The target is a type II toxin-antitoxin system HigB family toxin from a Poribacteria bacterium.

Target sequence: MRIDRENELAKFAERHPNTRASLNHWAQLMREGSFKSIIELREAFGRVAPVKVRPKRFNRDSITLTVFNISGNDARLIAVVHYAKQVVIIDQVLTHDEYDTGNWRK

Starting minibinder sequence: SEAEIKKYKKELEKLMKKLEKLMKKIKDAGGKITEAQYKELKSLYADYSKLKDKFEADPKEKETVRGVNRNRTLIYVGIVLYEN

A model of the two together, with the target as the first chain:
Amino acid sequence: MRIDRENELAKFAERHPNTRASLNHWAQLMREGSFKSIIELREAFGRVAPVKVRPKRFNRDSITLTVFNISGNDARLIAVVHYAKQVVIIDQVLTHDEYDTGNWRK
Amino acid sequence: SEAEIKKYKKELEKLMKKLEKLMKKIKDAGGKITEAQYKELKSLYADYSKLKDKFEADPKEKETVRGVNRNRTLIYVGIVLYEN
């Protein structure tokens, strides 16, 4: 699959060097794979969760974010996955503590 | 400075209104994106990215940066849908 905004992974890894190897591995698997569903993503990446969020002020339709666990619980990678177009767009990468605030859903 | 942040927040509000109008038109057309709307999306992405850089310079604006980044993600999805 194509990865857009992949530089967000490098930025996070600069702040959190212990996650670099896992983020690089995630990116390699994602580039080399062709995943057709959340089930296939879970088979390759383990803990992967779809989360619906509703954008304020733009429309009333929800958007599904896909959350990947990185380095166990050291980081959470949040992306939009477009299965039909085979594109993954990085939304953000968060520490465990940042993720637990819930602010990324707003 | 505080004066600069106020100016950038006013610019952000203008961009948010433009994006809201554009996304409503796309939704009303059943998700179909025209070439003119695609060019608008690219322009909005660039403008949001410039504002992101301005707010990132101020540690007090972390929540603003998060909101700007989410809107950049939404715009980028529209760009991807048109290009692919």
């Amino acid at each position: 699959m194509r990865i857009d905004r992949e530089n967000e992974l490098a930025k996070f890894a600069e702040r959190h060097p212990n996650t670099r190897a896992s983020l690089n591995h995630w990116a390699q698997l994602m580039r080399e794979g062709s995943f057709k569903s959340i089930i296939e993503l879970r088979e390759a990446f383990g803990r992967v969760a779809p989360v619906k969020v509703r954008p304020k002020r733009f429309n009333r339709d929800s958007i599904t974010l896909t959350v990947f666990n990185i380095s166990g619980n050291d980081a959470r990678l949040i992306a939009v996955v477009h299965y039909a177009k085979q594109v993954v767009i990085i939304d953000q990468v968060l520490t465990h503590d940042e993720y637990d605030t819930g602010n990324w859903r707003k | 400075s505080e004066a600069e942040i106020k100016k950038y927040k006013k610019e952000l509000e203008k961009l948010m209104k433009k994006l809201e109008k554009l996304m409503k038109k796309i939704k009303d057309a059943g998700g179909k994106i025209t070439e003119a709307q695609y060019k608008e999306l690219k322009s909005l992405y660039a403008d949001y990215s410039k504002l992101k850089d301005k707010f990132e310079a101020d540690p007090k604006e972390k929540e603003t940066v998060r909101g700007v980044n989410r809107n950049r993600t939404l715009i980028y999805v529209g760009i991807v849908l048109y290009e692919n």

Every structure here is predicted, and every outcome is a computer model's judgment of that structure rather than a measurement.

Problem: K27, in the binder's first helix, forms a salt bridge with D61 in a target loop. What does the swap K27->H do?

Solution: The candidate ranks about the same, so the starting design remains the current lead. H27 only grazes D61, and binder L81 loses its contact with target H82. The salt bridge appears to be dispensable.

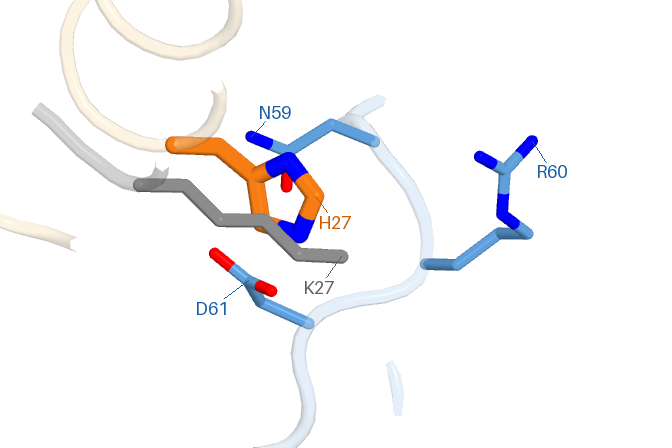
K27->H beside target N59, R60 and D61, with the old side chain gray, the new one orange and target residues blue. Each close-up shows one of several predicted models, with close polar atoms joined by dashes; some don't hold up in repeat predictions, and the text doesn't count them.

Problem: I75, in the binder's third helix, has no lasting contact with the target. How does I75->A fare?

Solution: It ranks worse and is dropped. The binder can no longer be placed reliably on the target. No lost contact of I75 explains this, but its bulky hydrophobic side chain may support the binder's own fold in a way alanine cannot.

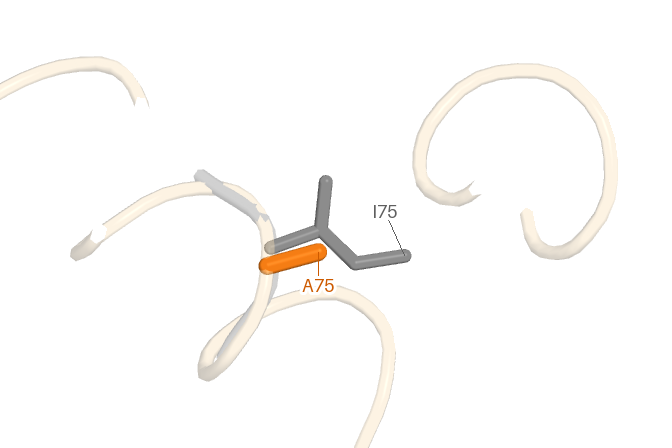
I75->A, with no target residue near enough to be drawn.

Problem: Binder E20, in the first helix, lies against target R57 and F58. What follows from trading its charge for a hydrocarbon with E20->L?

Solution: The ranking hardly moves, and E20 stays. Leucine rests on the same loop residues, which suggests that the carbon atoms of either side chain can supply this packing.

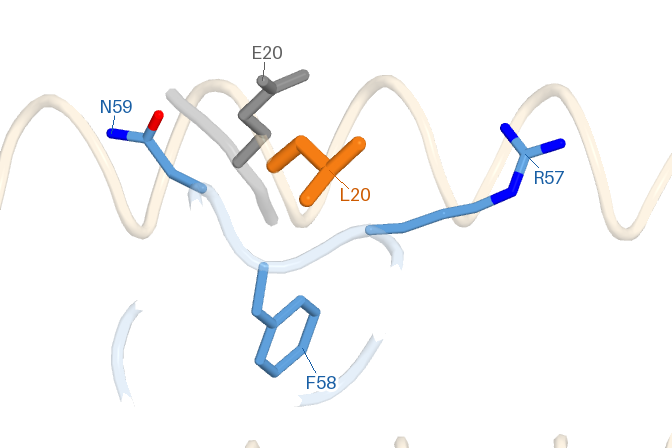
E20->L with target R57, F58 and N59.

Problem: Y76, in the binder's third helix, sits against D4 and I89 on the target's strands. Where does Y76->K leave the design?

Solution: This candidate ranks better and becomes the current lead. K76 keeps the packing and adds a salt bridge to D4. Elsewhere, binder E63 settles against target N103, and binder R70 against target D91. Lysine probably suits this mixed surface because its carbon chain can cover I89 while its charged tip pairs with the aspartate.

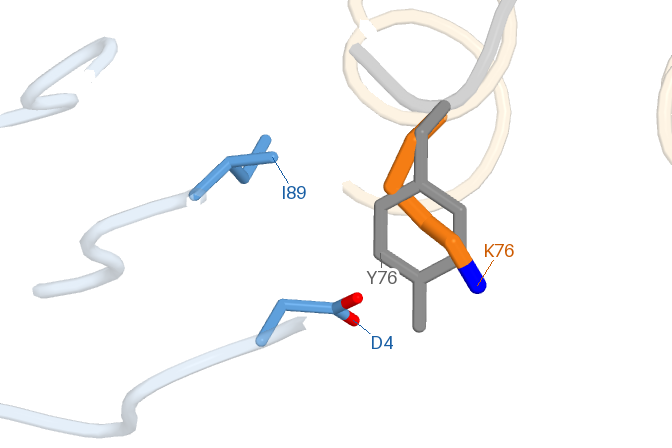
Y76->K with target D4 and I89.

Problem: In the current lead, R66 of the third helix just brushes target Q92, N103 and W104. Does shortening it with R66->S matter?

Solution: The candidate ranks level with the current lead and is not kept. S66 lies against N103 and hydrogen bonds to its backbone. Other contacts come and go: binder Y45 gains a hydrogen bond to target R5, for example, while binder E63 loses its own to target N103. The gains and losses may cancel.

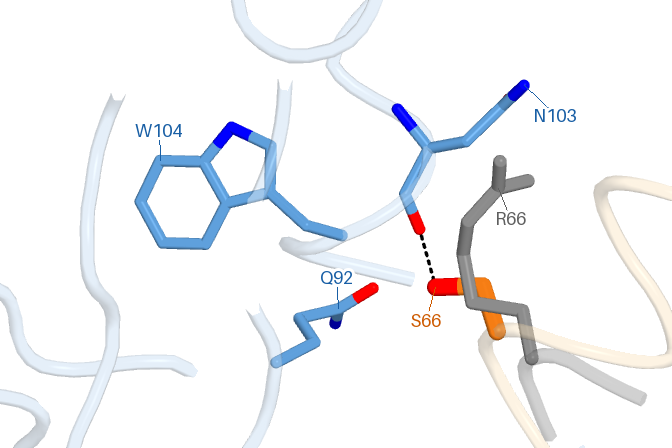
R66->S with target Q92, N103 and W104.

Problem: Binder T73, in the third helix, hydrogen bonds to target R5 and D91 and nestles against D91. What happens with T73->Q, another polar side chain?

Solution: The result ranks far worse, and threonine stays. The prediction finds no dependable arrangement for the complex. Glutamine can also make hydrogen bonds, but its polar group sits farther from the backbone, so it likely overshoots a tight site that short threonine fits.

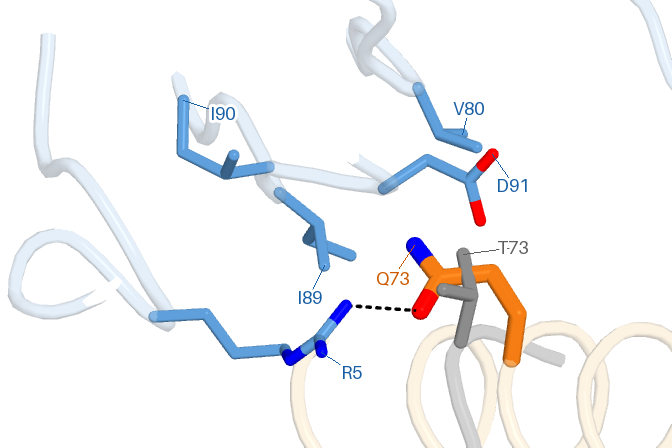
T73->Q with target R5, V80, I89, I90 and D91.

Problem: Binder R66 still makes only glancing contact with target Q92, N103 and W104. What if R66->E reverses its charge?

Solution: There is no real change in rank, and the current lead stands. E66 is just as loosely engaged with those residues, while binder K62 now meets target E98 and binder K76 meets target R5. Together with the serine result, this suggests that neither charge nor length matters much here.

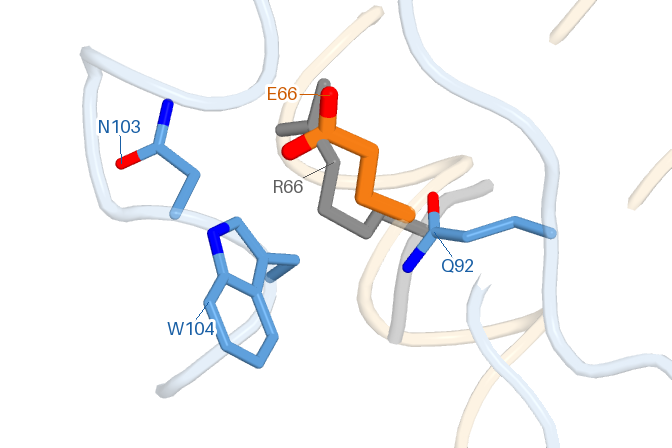
R66->E with target Q92, N103 and W104.

Problem: V80, late in the binder's third helix, rests on the target's hydrophobic V87 and I89. How does this patch receive an aromatic ring, V80->F?

Solution: The swap ranks worse and is set aside. The ring reaches target R2, H82 and K85 and keeps V87, but leaves I89. It seems to exchange a compact hydrophobic fit for more polar surroundings, so touching more of the target need not help.

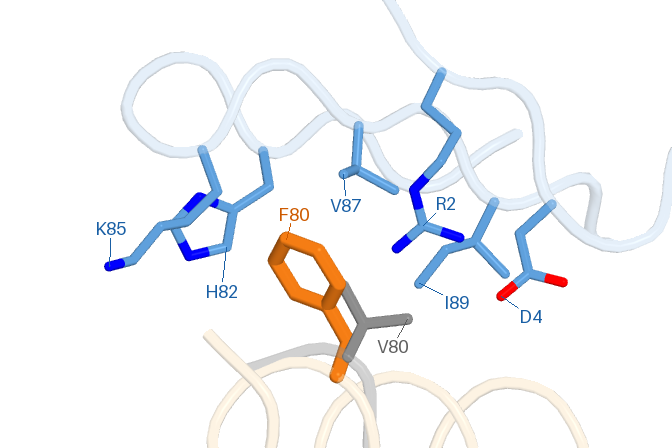
Binder V80->F with target R2, D4, H82, K85, V87 and I89.

Problem: N84, in the loop that ends the binder, skims target K85. What comes of N84->S?

Solution: The two designs rank about equally, so N84 is retained. Serine sits more firmly against K85, but a small contact at a presumably mobile chain end may count for little.

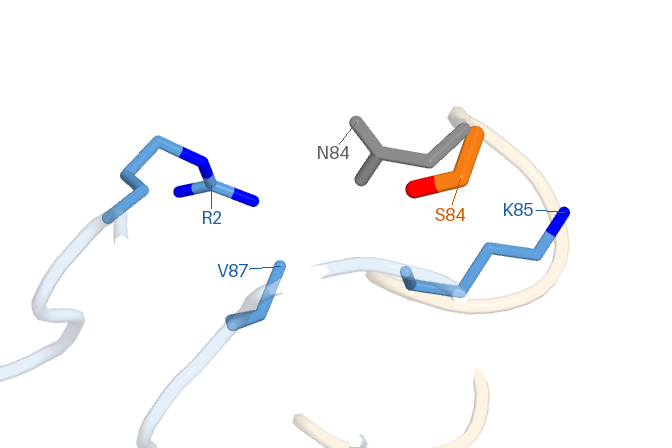
N84->S with target R2, K85 and V87.

Problem: Y45, in the binder's second helix, lightly touches target R5. What is the effect of Y45->K?

Solution: It ranks worse, and the tyrosine remains. K45 has no consistent target contact, although binder K52 gains a salt bridge with target E8. Tyrosine can offer an arginine both a ring and a hydroxyl, whereas lysine brings a positive charge that R5 probably repels.

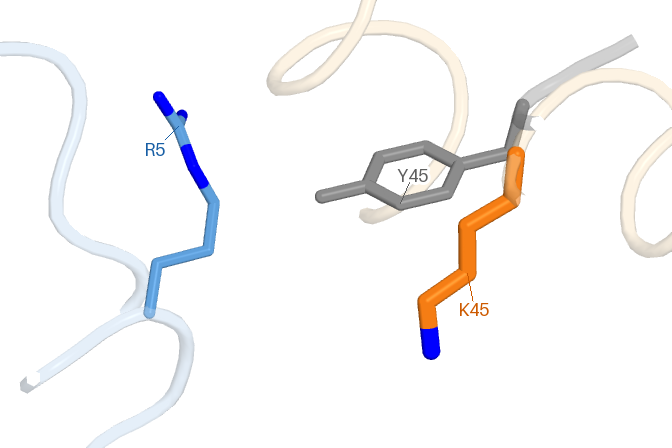
Y45->K with target R5.

Problem: M16, in the first helix of the current lead, makes faint contact with target F58. How does the branched side chain of M16->I compare?

Solution: The ranking is essentially unchanged, and the swap is not carried forward. I16 presses against target R57 and F58. The contacts do not explain why this closer packing earns nothing.

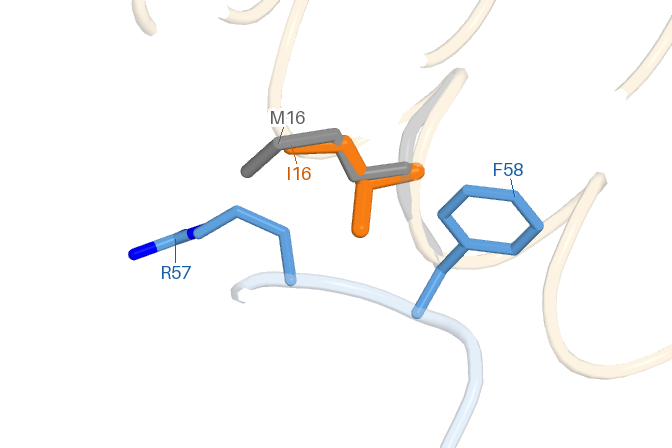
M16->I with target R57 and F58.

Problem: Binder K24, also in the first helix, has no regular partner on the target. What does the charge reversal K24->D bring?

Solution: The candidate ranks better and takes over as the current lead, carrying K76 with it. D24 itself only grazes target N59, but binder M23 now lies against target R60, and binder Y45 hydrogen bonds to target R5. Direct contact explains little. Possibly a negative charge helps this helix approach the target loop bearing the positive R57 and R60.

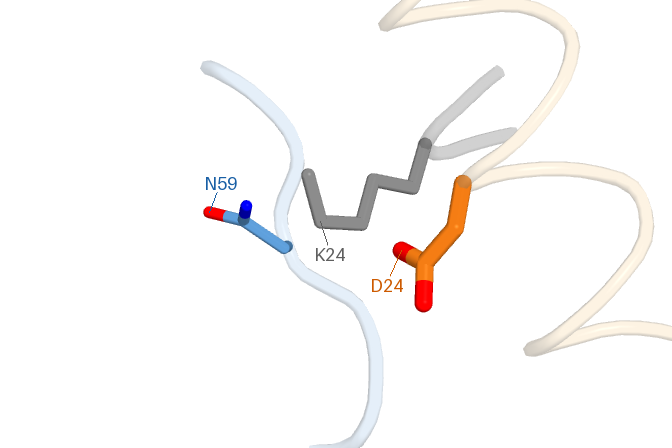
K24->D with target N59.

Problem: With D24 in place, binder K27 hydrogen bonds to both the backbone and the side chain of target N59. How does K27->H fare in this setting?

Solution: Once again it ranks about the same, and lysine stays. H27 hydrogen bonds to target R60 and D61 and leans on R60, while binder N69 loses its hydrogen bond to the backbone of target D91. Histidine seems to replace one polar hold on the loop with a comparable one.

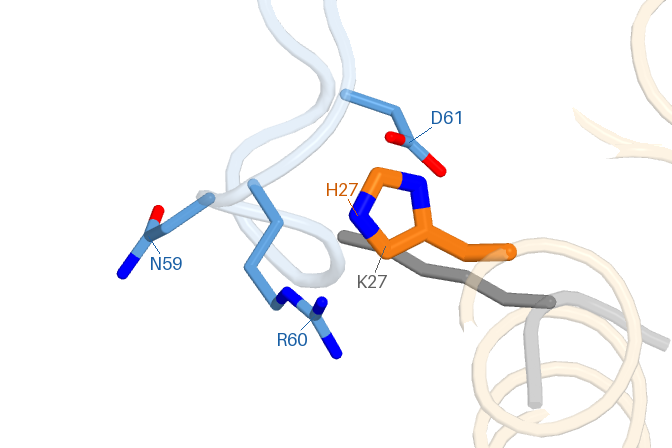
K27->H with target N59, R60 and D61.

Problem: N69, in the binder's third helix, hydrogen bonds to target R5 and to the backbone of target D91. What does N69->K do?

Solution: This swap ranks far worse and is discarded. K69 scarcely reaches D91, and the bond to R5 is gone. Binder Y45 also loses its bond to R5, and binder M23 leaves target R60, though binder N84 gains a hydrogen bond to target R2. Lysine cannot accept a hydrogen bond from arginine and shares its charge, so it likely unsettles the network around R5.

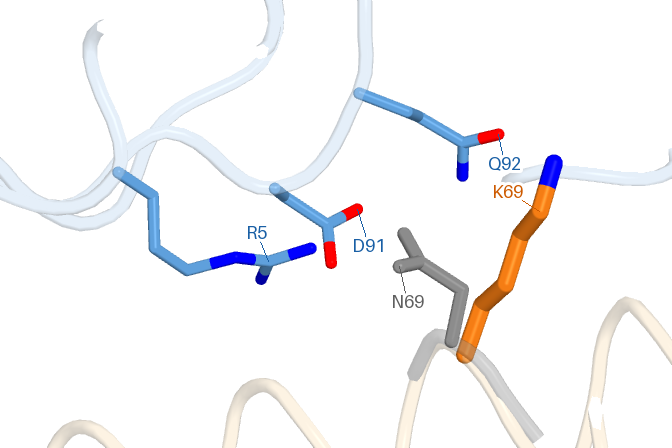
N69->K with target R5, D91 and Q92.

Problem: Binder K76 now lies along target D4, R5 and I89, with a salt bridge to D4. Does K76->R make a difference?

Solution: Arginine ranks on a par with lysine, which is kept. R76 preserves the salt bridge and the contact with R5 but no longer packs against D4 or I89. That points to the charge pairing as the main benefit at this position.

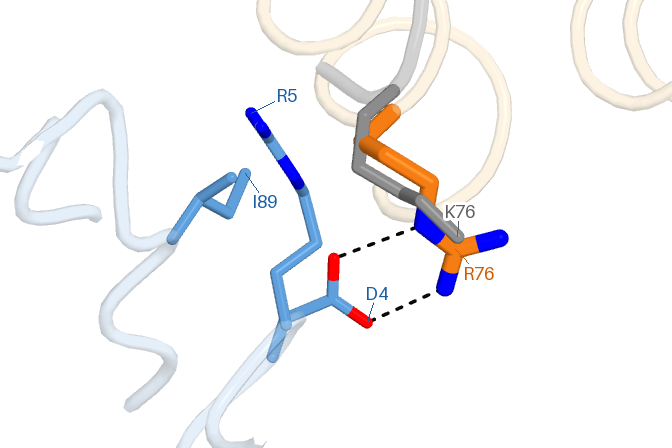
K76->R with target D4, R5 and I89.

Problem: Take the same binder K76, paired with target D4 and touching R5 and I89. What about K76->P?

Solution: Proline ranks far worse, leaving the current lead in place. No trustworthy binding geometry emerges. Proline cannot form the salt bridge and lacks the backbone NH that a helix uses for hydrogen bonding, so it probably distorts the third helix as well.

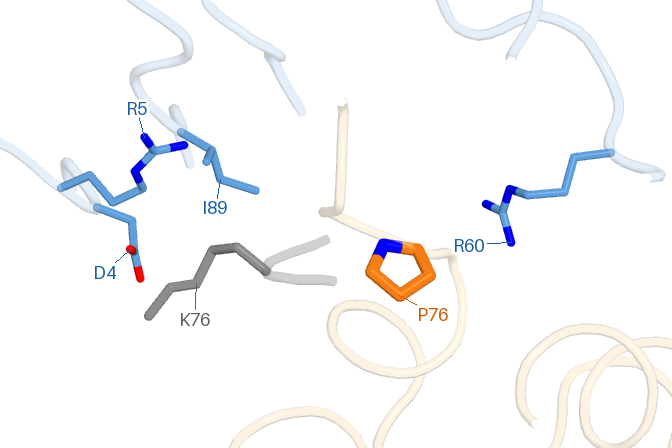
K76->P laid onto the earlier design's pose, with target D4, R5, R60 and I89.

Problem: Binder K27 still holds target N59 through hydrogen bonds. How does K27->R, which keeps the charge, turn out?

Solution: It ranks worse and is not adopted. R27 merely brushes target N59 and D61. Farther away, binder Y45 and N69 lose their hydrogen bonds to target R5 and D91 respectively, and binder V77 comes off target I89. Unlike histidine, arginine finds no substitute bonds on the loop, and its long, broad side chain may shift the binder.

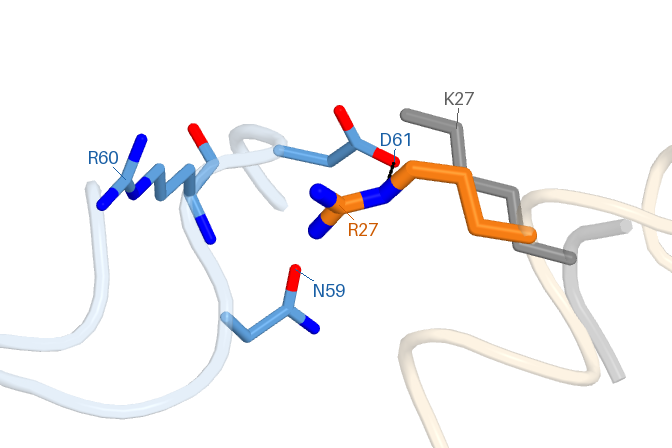
K27->R with target N59, R60 and D61.

Problem: In the current lead, R66 rests against target N103 and W104. What is the outcome of R66->T?

Solution: The rank holds about steady, and R66 remains. T66 has only slight contact with target Q92, N103 and W104. Since serine, glutamate and threonine are all tolerated, the arginine's packing appears to contribute little.

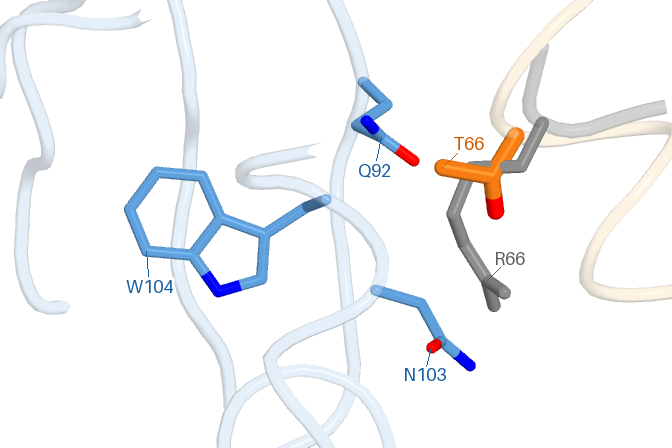
R66->T with target Q92, N103 and W104.

Problem: R72, in the binder's third helix, sits close to target R5, another arginine. How does R72->L fare?

Solution: The candidate ranks far better and becomes the current lead. L72 packs against R5, as binder Y45 now does too. Binder E56 gains a salt bridge with target K11, while nearing the like-charged target E8. Binder N69 loses its bond to the backbone of target D91, and binder V77 and V80 come off target I89. Leucine probably outweighs these losses by removing a repulsion and giving R5 a nonpolar surface to lie on.

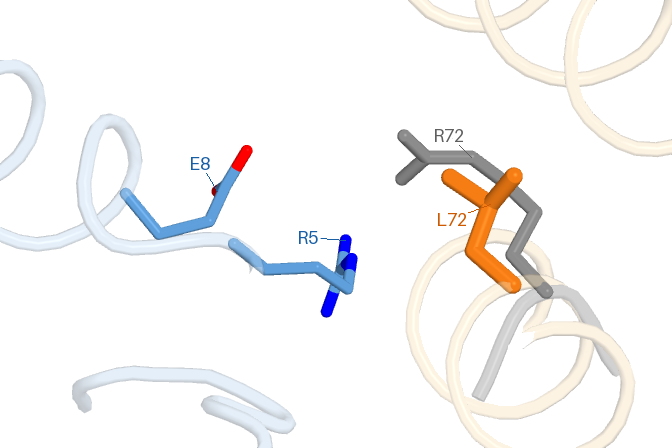
R72->L with target R5 and E8.

The best design overall combines K24->D, R72->L and Y76->K. It ranks far better than the start, and its interface is predicted with confidence.

Final sequence: SEAEIKKYKKELEKLMKKLEKLMDKIKDAGGKITEAQYKELKSLYADYSKLKDKFEADPKEKETVRGVNRNLTLIKVGIVLYEN

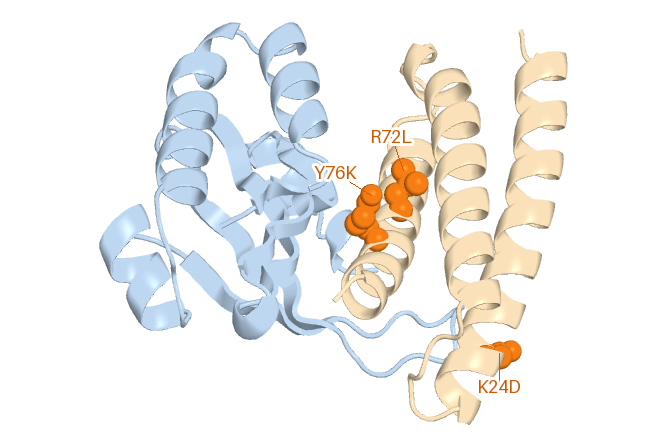
The whole final complex, with the target pale blue, the binder pale orange and the side chains that differ from the start as orange spheres.

What, then, does this target want from a binder? The predictions favor, above all, a welcoming site for target R5. In the final design, binder N69, T73 and Y45 hydrogen bond to it, while L72 and Y45 pack against it. This suggests short polar side chains at 69 and 73, a hydrophobic one at 72 and tyrosine at 45. Nearby, target D91 pairs with binder T73 and R70. A positive residue at binder position 76, lysine or arginine, is favored opposite target D4, and compact valine is preferred to phenylalanine at binder position 80, beside target V87.

The binder's first helix covers the target loop from R57 to D61. Binder L19 and E20 surround target F58 with help from N71 and L74 of the third helix, although of these only position 20 is tested. Here the predictions favor aspartate over lysine at binder position 24, and lysine or histidine over arginine at 27. Binder positions 16, 20, 66 and 84 tolerate the swaps tried.

For predicted binding, the things to avoid in the binder are positive charge near target R5 at positions 45, 69 or 72, a longer side chain such as glutamine at 73, proline within the third helix, and trimming I75 to alanine, even though I75 makes no lasting contact with the target.